Side-chain substitutions in a nanobody directed at a helix-turn-helix protein

The target, a helix-turn-helix protein from Actinomycetes: MNLSDLKTSAQVHDEQRHDPEFRSEWDRTAFANDVALRILRYRQEHGLTQAGLAREVGMTQSVIARLESGDQPPSIATLVKLSKGTGMDFNIKVSGGAVEFIAA

The starting binder, a nanobody (VHH): DVQLVESGGGLVQPGGSLRLSCVASGFPFHLFNMGWVRQAPGKGLEWVSEIIAVGLAIYADSVKGRFAISRDNAKNTLYLQMNRLKPEDTAVYYCARGEAPYDEFDYAGQGTQVTVSS

Structure prediction before any mutation:
Amino acid sequence: MNLSDLKTSAQVHDEQRHDPEFRSEWDRTAFANDVALRILRYRQEHGLTQAGLAREVGMTQSVIARLESGDQPPSIATLVKLSKGTGMDFNIKVSGGAVEFIAA
Amino acid sequence: DVQLVESGGGLVQPGGSLRLSCVASGFPFHLFNMGWVRQAPGKGLEWVSEIIAVGLAIYADSVKGRFAISRDNAKNTLYLQMNRLKPEDTAVYYCARGEAPYDEFDYAGQGTQVTVSS
């Protein structure tokens, strides 16, 4: 199946994203989920447990678990610790009252 | 290895209901937007519904009020409750996932056939 054939689906997404409730939740979760996925991928690539990563970045296991849940966006201080311990780079744009994650 | 396995399709009369299920594995299900797309015989793919990671749902106009998407993150399972089915809903229904920073689905299962006919 070729999912790129969903051109009309992309148009529906644009229309639905103007719904204030959907847009608000999309903006809030997109950043948190992206960071969570990057942490999970980093752990997999380096053979780390949550506790192992926590030690490398100066956090507790419970903080890593919370970050990996994607429930809330991480603080700037948290991003600094992740970057320092893992070498990840974060590019963040705040505009129009929203935070977006810019791929480096 | 990513897997999406759909089930629950079948033959149903107009006005009937079906509940589709999609069991996911091989990725952190709770971090992905999930959705349903369908393909009627001889037609292109049509976006049907999507549920974002926190459970908020959106629908194509053609199914609003009749279909309800839901997810159970503890079971890695996506659902589509289809009510008041019409012959126009006849299609193969595919479960699909999408990564939150992007608007597009990047993987879909093998599909389950739904046929609405007298």

The site is largely helical. The binder's first two variable loops lie along the target from Glu21 to Leu40, while its framework residues Val37, Leu45 and Trp47 cover the target's N-terminal segment. Acidic side chains in the third loop pair with target Arg17 and Arg41. Residues are numbered sequentially along each chain, without an antibody scheme.

All structures and outcomes here come from computation, and none has been measured. Each trial modifies the best design so far and is judged against it.

Trial 1. Phenylalanine in place of Ile52 is predicted to be damaging. The binder's isoleucine, in the second loop, rests against target Phe22, Glu25 and Trp26. The variant cannot be placed reliably, so crowding by the larger ring is only a plausible explanation.

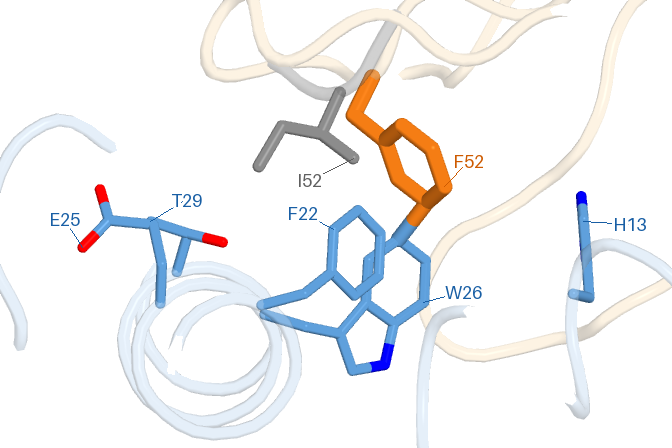
Phenylalanine in place of Ile52, with the old side chain in gray, the new one in orange and target residues, including Phe22, Glu25 and Trp26, in blue. Throughout, dashed lines are the polar contacts of just the one model drawn; a bond that most other predictions lack is treated as absent in the text.

Trial 2. With methionine in place of Leu31 and alanine in place of Tyr59, the design is less likely to bind, by the model. Leu31, in the first loop, lies against target Asn33, Ala36 and Leu37, whereas framework Tyr59 only grazes target Gln16. No dependable pose emerges, and neither mutation can be singled out.

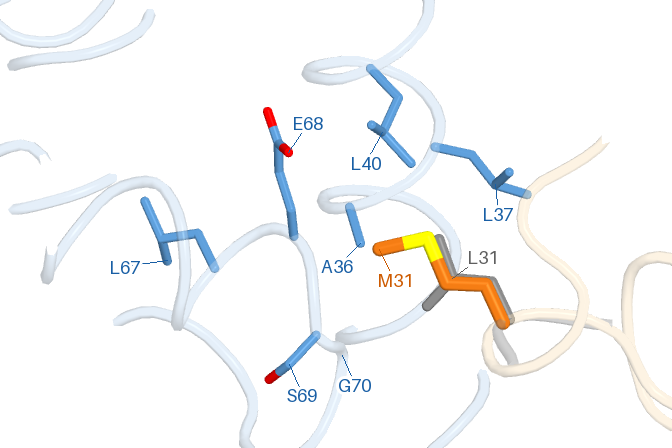
Methionine in place of Leu31, overlaid on the earlier pose near target Ala36, Leu37 and Leu40.

Trial 3. Tyrosine in place of Leu31, with glutamate in place of the binder's Asn33, is expected to reduce affinity greatly. The original residues contact the target around Leu37 and at Trp26, respectively. Added bulk or a charge beside the tryptophan may be responsible, but the modelled complex is too uncertain to tell.

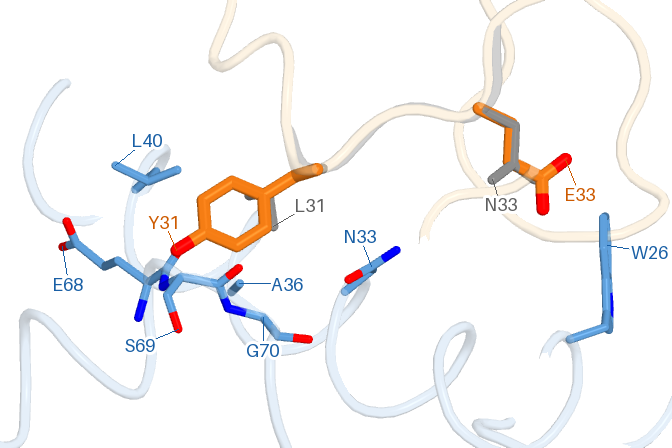
Tyrosine in place of Leu31 and glutamate in place of binder Asn33, overlaid on the earlier pose near target Trp26, Asn33 and Ala36.

Trial 4. Serine in place of Ala53 is predicted to be advantageous and is carried forward. The second-loop alanine scarcely reaches target Asn33, whereas serine forms a hydrogen bond with it. Giving this amide a partner for very little added volume probably outweighs the lost contact between binder Val54 and target Glu25.

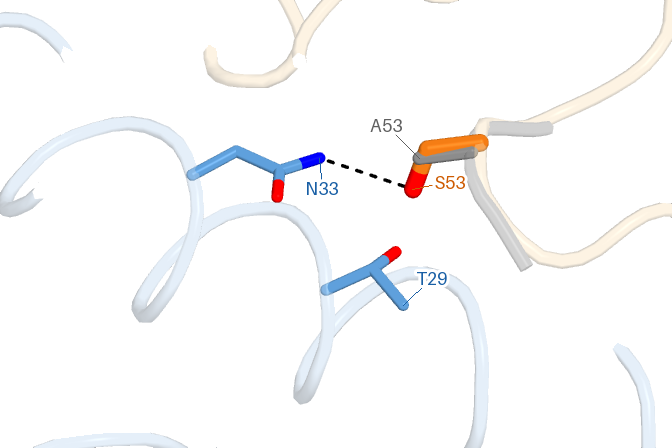
Serine in place of Ala53, beside target Thr29 and Asn33.

Trial 5. Arginine in place of His30 and alanine in place of Pro101 are together expected to enhance affinity, and both are retained. Like histidine, arginine hydrogen-bonds to the backbone of target Glu68 and Ser69. In the third loop, alanine keeps proline's contact with target Asp34 and adds one with the target's Phe101. Binder Glu50 and Ile58 now meet target Trp26, binder Ile52 trades target Phe22 and Glu25 for Thr29, and binder Asp103 loses its salt bridge to target Arg17. The gain cannot be assigned to either mutation alone.

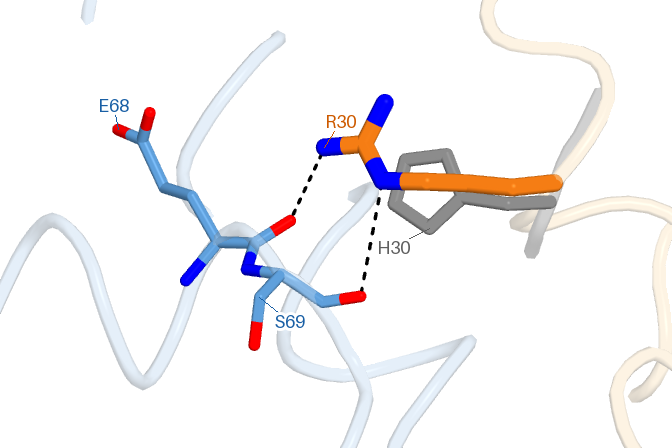
Arginine in place of His30, beside target Glu68 and Ser69.

Trial 6. Arginine in place of Ile52 makes the design less likely to bind, by the model. It stays against target Trp26, reaches Ala30, and hydrogen-bonds to Thr29 and the Trp26 backbone. However, binder Leu31 and Ile58 lose their packing with target Asn33 and Gln16, respectively. Accommodating a long, charged side chain may cost more than its new bonds return.

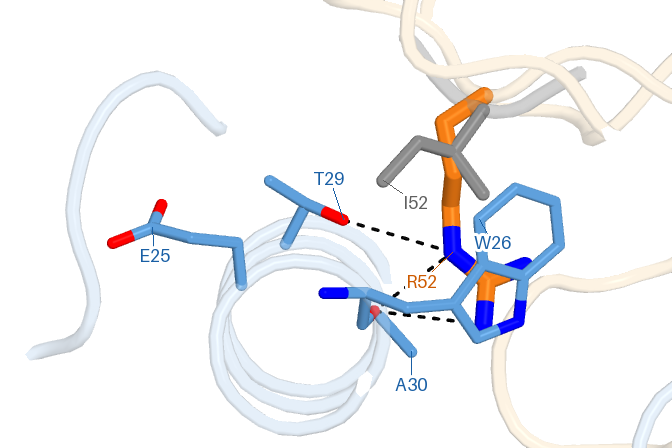
Arginine in place of Ile52, among target Glu25, Trp26, Thr29 and Ala30.

Trial 7. The combination of tyrosine in place of Leu31 and tryptophan in place of Phe32 is predicted to be severely damaging. Tyrosine preserves leucine's contacts and adds a hydrogen bond to the backbone of target Glu68, but tryptophan only skims target Leu37, against which phenylalanine sits closely. Binder Ile52 and Ile58 also part from target Thr29 and Trp26, suggesting that the bulkier first loop disturbs the wider fit.

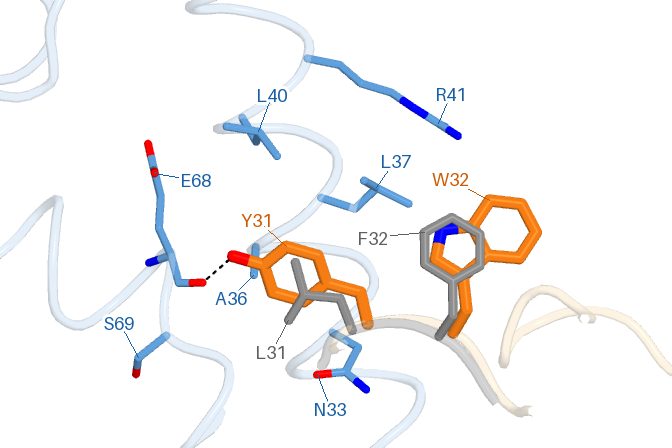
Tyrosine in place of Leu31 and tryptophan in place of Phe32, near target Leu37, Arg41 and Glu68.

Trial 8. Glutamine in place of Ile58 is expected to reduce affinity. Just beyond the second loop, isoleucine contacts target Ser9, Gln16, Phe22 and Trp26, while glutamine meets only His13 and Phe22. A polar amide probably fills this partly aromatic surface less well than a branched hydrocarbon.

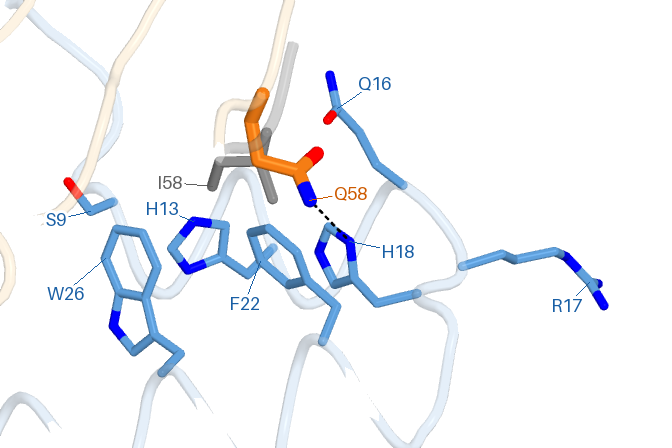
Glutamine in place of Ile58, with target His13, Gln16, Phe22 and Trp26.

Trial 9. A variant with proline in place of Leu31 and methionine in place of Phe32 is far less likely to bind, by the model. Both original residues cover target Leu37, and the variant has no trustworthy pose. Proline may distort the loop, or flexible methionine may substitute poorly for the ring.

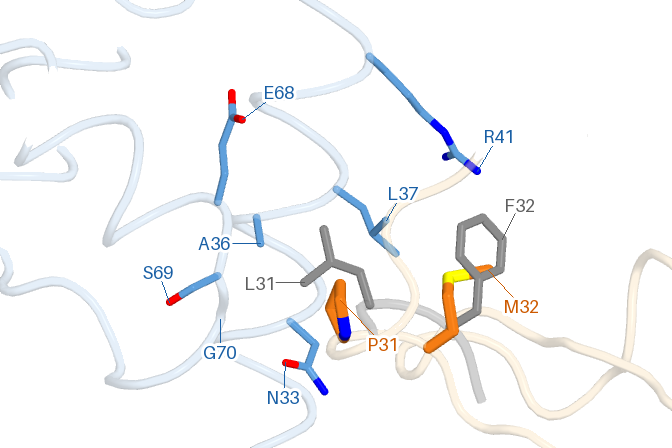
Proline in place of Leu31 and methionine in place of Phe32, near target Asn33, Ala36 and Leu37.

Trial 10. Glycine in place of Arg30 is predicted to be tolerated, with essentially no change, and the best design so far keeps arginine. Glycine gives up the hydrogen bonds to the backbone of target Glu68 and Ser69 and merely brushes target Asn33. Those bonds therefore appear to contribute little on balance.

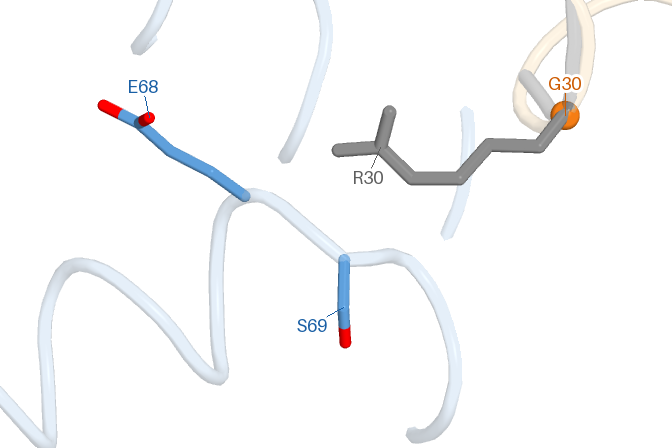
Glycine in place of Arg30, with target Glu68 and Ser69.

Trial 11. Introduced together, tyrosine in place of Ala57 and asparagine in place of Ala100 are predicted to be damaging. Ala57 lies at the fringe of target Gln16, Phe22 and Trp26, and tyrosine finds no lasting contact. Asparagine, in the third loop, rests on target Ala30 as alanine does. Binder Glu50 moves from target Trp26 to His13, and binder Ser53 loses its hydrogen bond to target Asn33, so the cost may be indirect.

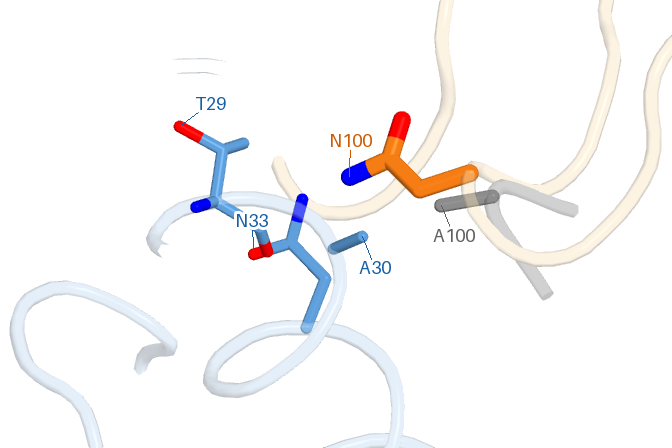
Asparagine in place of Ala100, beside target Thr29, Ala30 and Asn33.

Trial 12. Phenylalanine in place of Ile58 is expected to reduce affinity sharply. The ring retains target Gln16, Phe22 and Trp26 and exchanges Ser9 for Val12 and His13. Meanwhile, the backbone of binder Tyr59 loses its hydrogen bond to target Gln16, and binder Glu50 leaves target Trp26. Although hydrophobic, the ring seems too large to fit without displacing its neighbours.

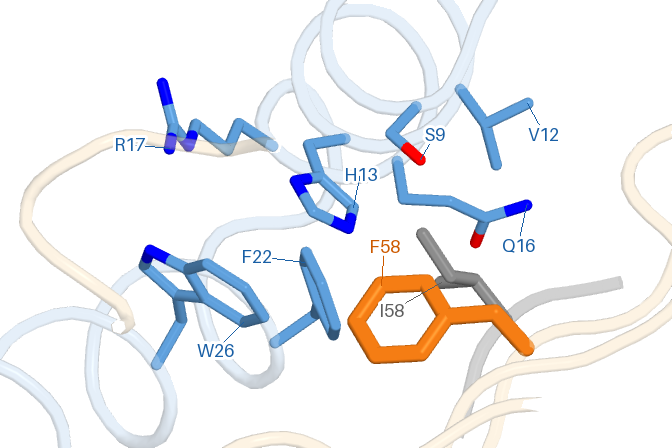
Phenylalanine in place of Ile58, among target Val12, His13, Gln16, Phe22 and Trp26.

Trial 13. With tryptophan in place of Glu99, the design is much less likely to bind, by the model. This third-loop glutamate forms a salt bridge with target Arg41, which the indole hardly contacts. Loss of the charge pair is a likely cause, though bulk may contribute, since binder Ile52 and Ile58 also lose packing.

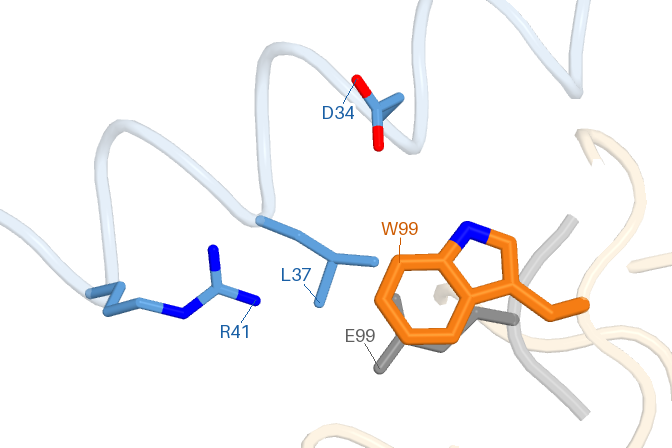
Tryptophan in place of Glu99, near target Asp34, Leu37 and Arg41.

Trial 14. Threonine in place of Ser53, paired with glutamine in place of Phe105, is predicted to be highly damaging. Ser53 hydrogen-bonds to target Asn33, and Phe105, late in the third loop, covers target Leu6. The extra methyl group could crowd the former contact, or the amide could weaken the latter, but no reliable pose is available to check.

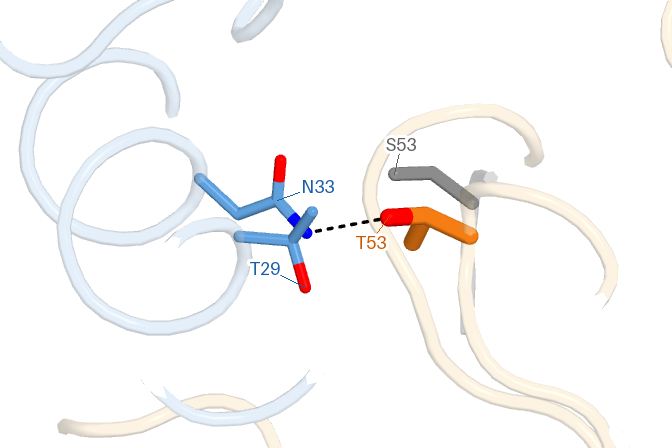
Threonine in place of Ser53, beside target Thr29 and Asn33.

Trial 15. Serine in place of Glu50 and aspartate in place of Ala101 are expected to reduce affinity greatly. Glu50 hydrogen-bonds to target Ser9 and lies against Trp26, and the shorter serine does neither. Aspartate loses alanine's contacts with target Asp34 and Phe101, perhaps through repulsion between the carboxylates. The binder as a whole also shifts.

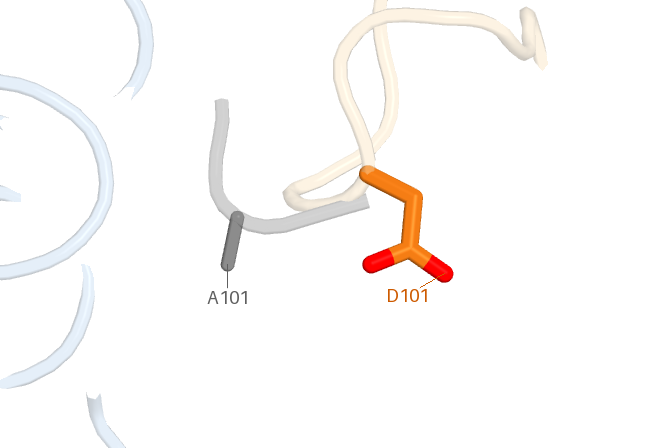
Aspartate in place of Ala101, with the earlier binder overlaid on the new pose and no target residue near enough to draw.

Trial 16. Leucine in place of Ile52 is predicted to be damaging. Isoleucine contacts target Trp26 and Thr29, whereas leucine meets Phe22, Glu25 and Trp26 in an altered pose. Binder Glu50 gains a salt bridge to target Arg17, but both it and binder Ile58 leave Trp26. Since the isomers match in size, shape probably accounts for the difference.

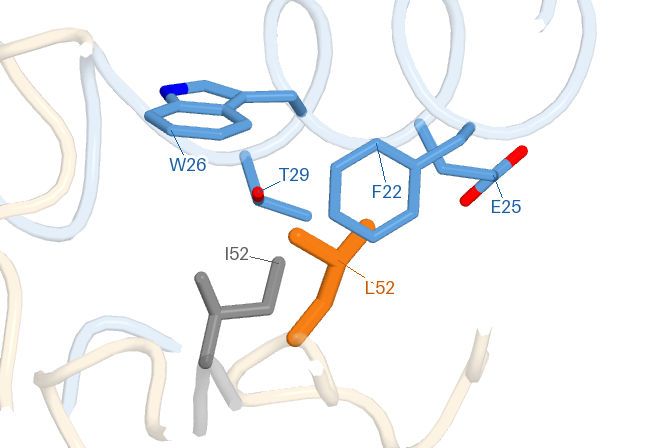
Leucine in place of Ile52, with target Phe22, Glu25, Trp26 and Thr29.

Trial 17. Leucine in place of Ile52, now with glutamate in place of Asp103, leaves the design less likely to bind, by the model. Leucine makes the same contacts as in the previous trial. Asp103 hydrogen-bonds to target Ser9 and the Ala10 backbone, while the longer glutamate leans on Trp26 instead. Because leucine alone is unfavorable, glutamate's own effect is unclear.

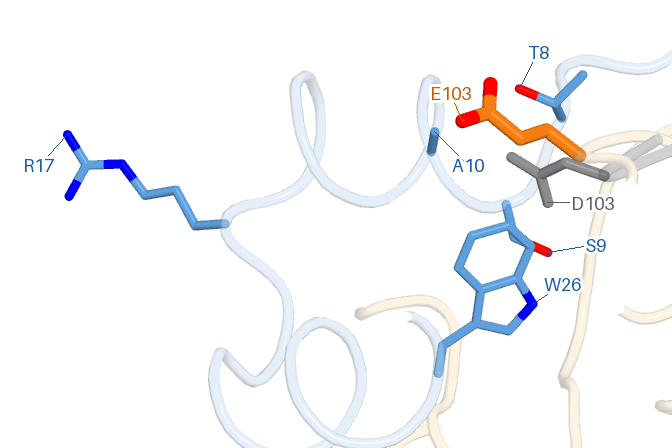
Glutamate in place of Asp103, near target Ser9, Ala10, Arg17 and Trp26.

Trial 18. Asparagine in place of Ile52 is expected to enhance affinity and is retained. It keeps the contact with target Trp26 and relinquishes Thr29, while binder Asp103 recovers its salt bridge to target Arg17. The local contacts do not explain the gain, although a smaller side chain may let the surrounding interface settle more favorably.

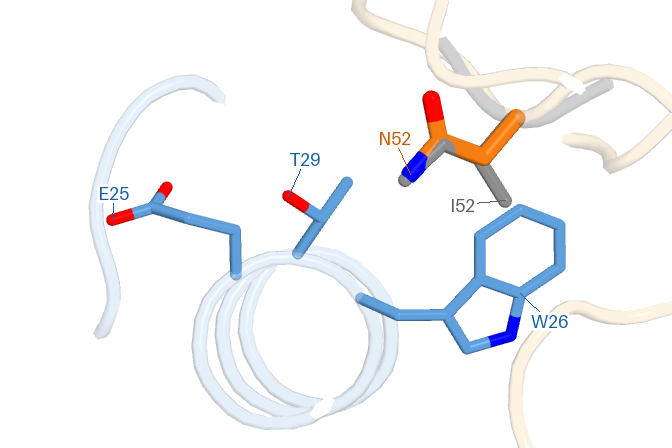
Asparagine in place of Ile52, beside target Glu25, Trp26 and Thr29.

The best design overall: DVQLVESGGGLVQPGGSLRLSCVASGFPFRLFNMGWVRQAPGKGLEWVSEINSVGLAIYADSVKGRFAISRDNAKNTLYLQMNRLKPEDTAVYYCARGEAAYDEFDYAGQGTQVTVSS

It carries arginine in place of His30, asparagine in place of Ile52, serine in place of Ala53 and alanine in place of Pro101. By the model, it is far more likely to bind than the starting design, and its interface is predicted with confidence.

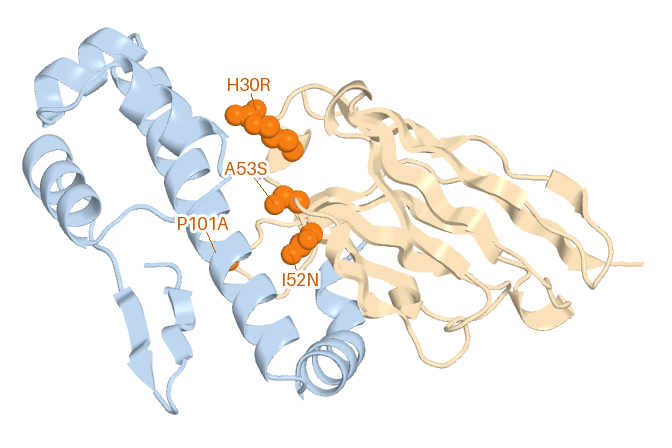
The whole final complex, with the target in pale blue, the binder in pale orange and the side chains that differ from the start as orange spheres.

Against this target, the predictions favor a close fit of compact side chains around target Phe22 and Trp26. Binder position 52 does best with asparagine, while phenylalanine, arginine and leucine all fall below isoleucine. Position 58 prefers isoleucine to a polar amide and especially to an aromatic ring. Serine at position 53 supplies a small hydrogen-bonding partner for target Asn33.

Around this centre, the predictions favor binder Glu99 opposite target Arg41, and the final design also pairs Asp103 with target Arg17. Hydrophobic binder residues appear worth keeping at Leu31 and Phe32, over target Leu37, and at Phe105, near target Leu6, as do the small alanines at positions 100 and 101, although these are tested only in paired mutations. The framework contacts of Val37, Leu45 and Trp47 persist but are untested, and position 30 accepts either arginine or glycine. The changes to avoid are added bulk at positions 52 and 58, an aromatic substitute for Glu99, and substitutions that gain a local contact while loosening the packing around target Trp26.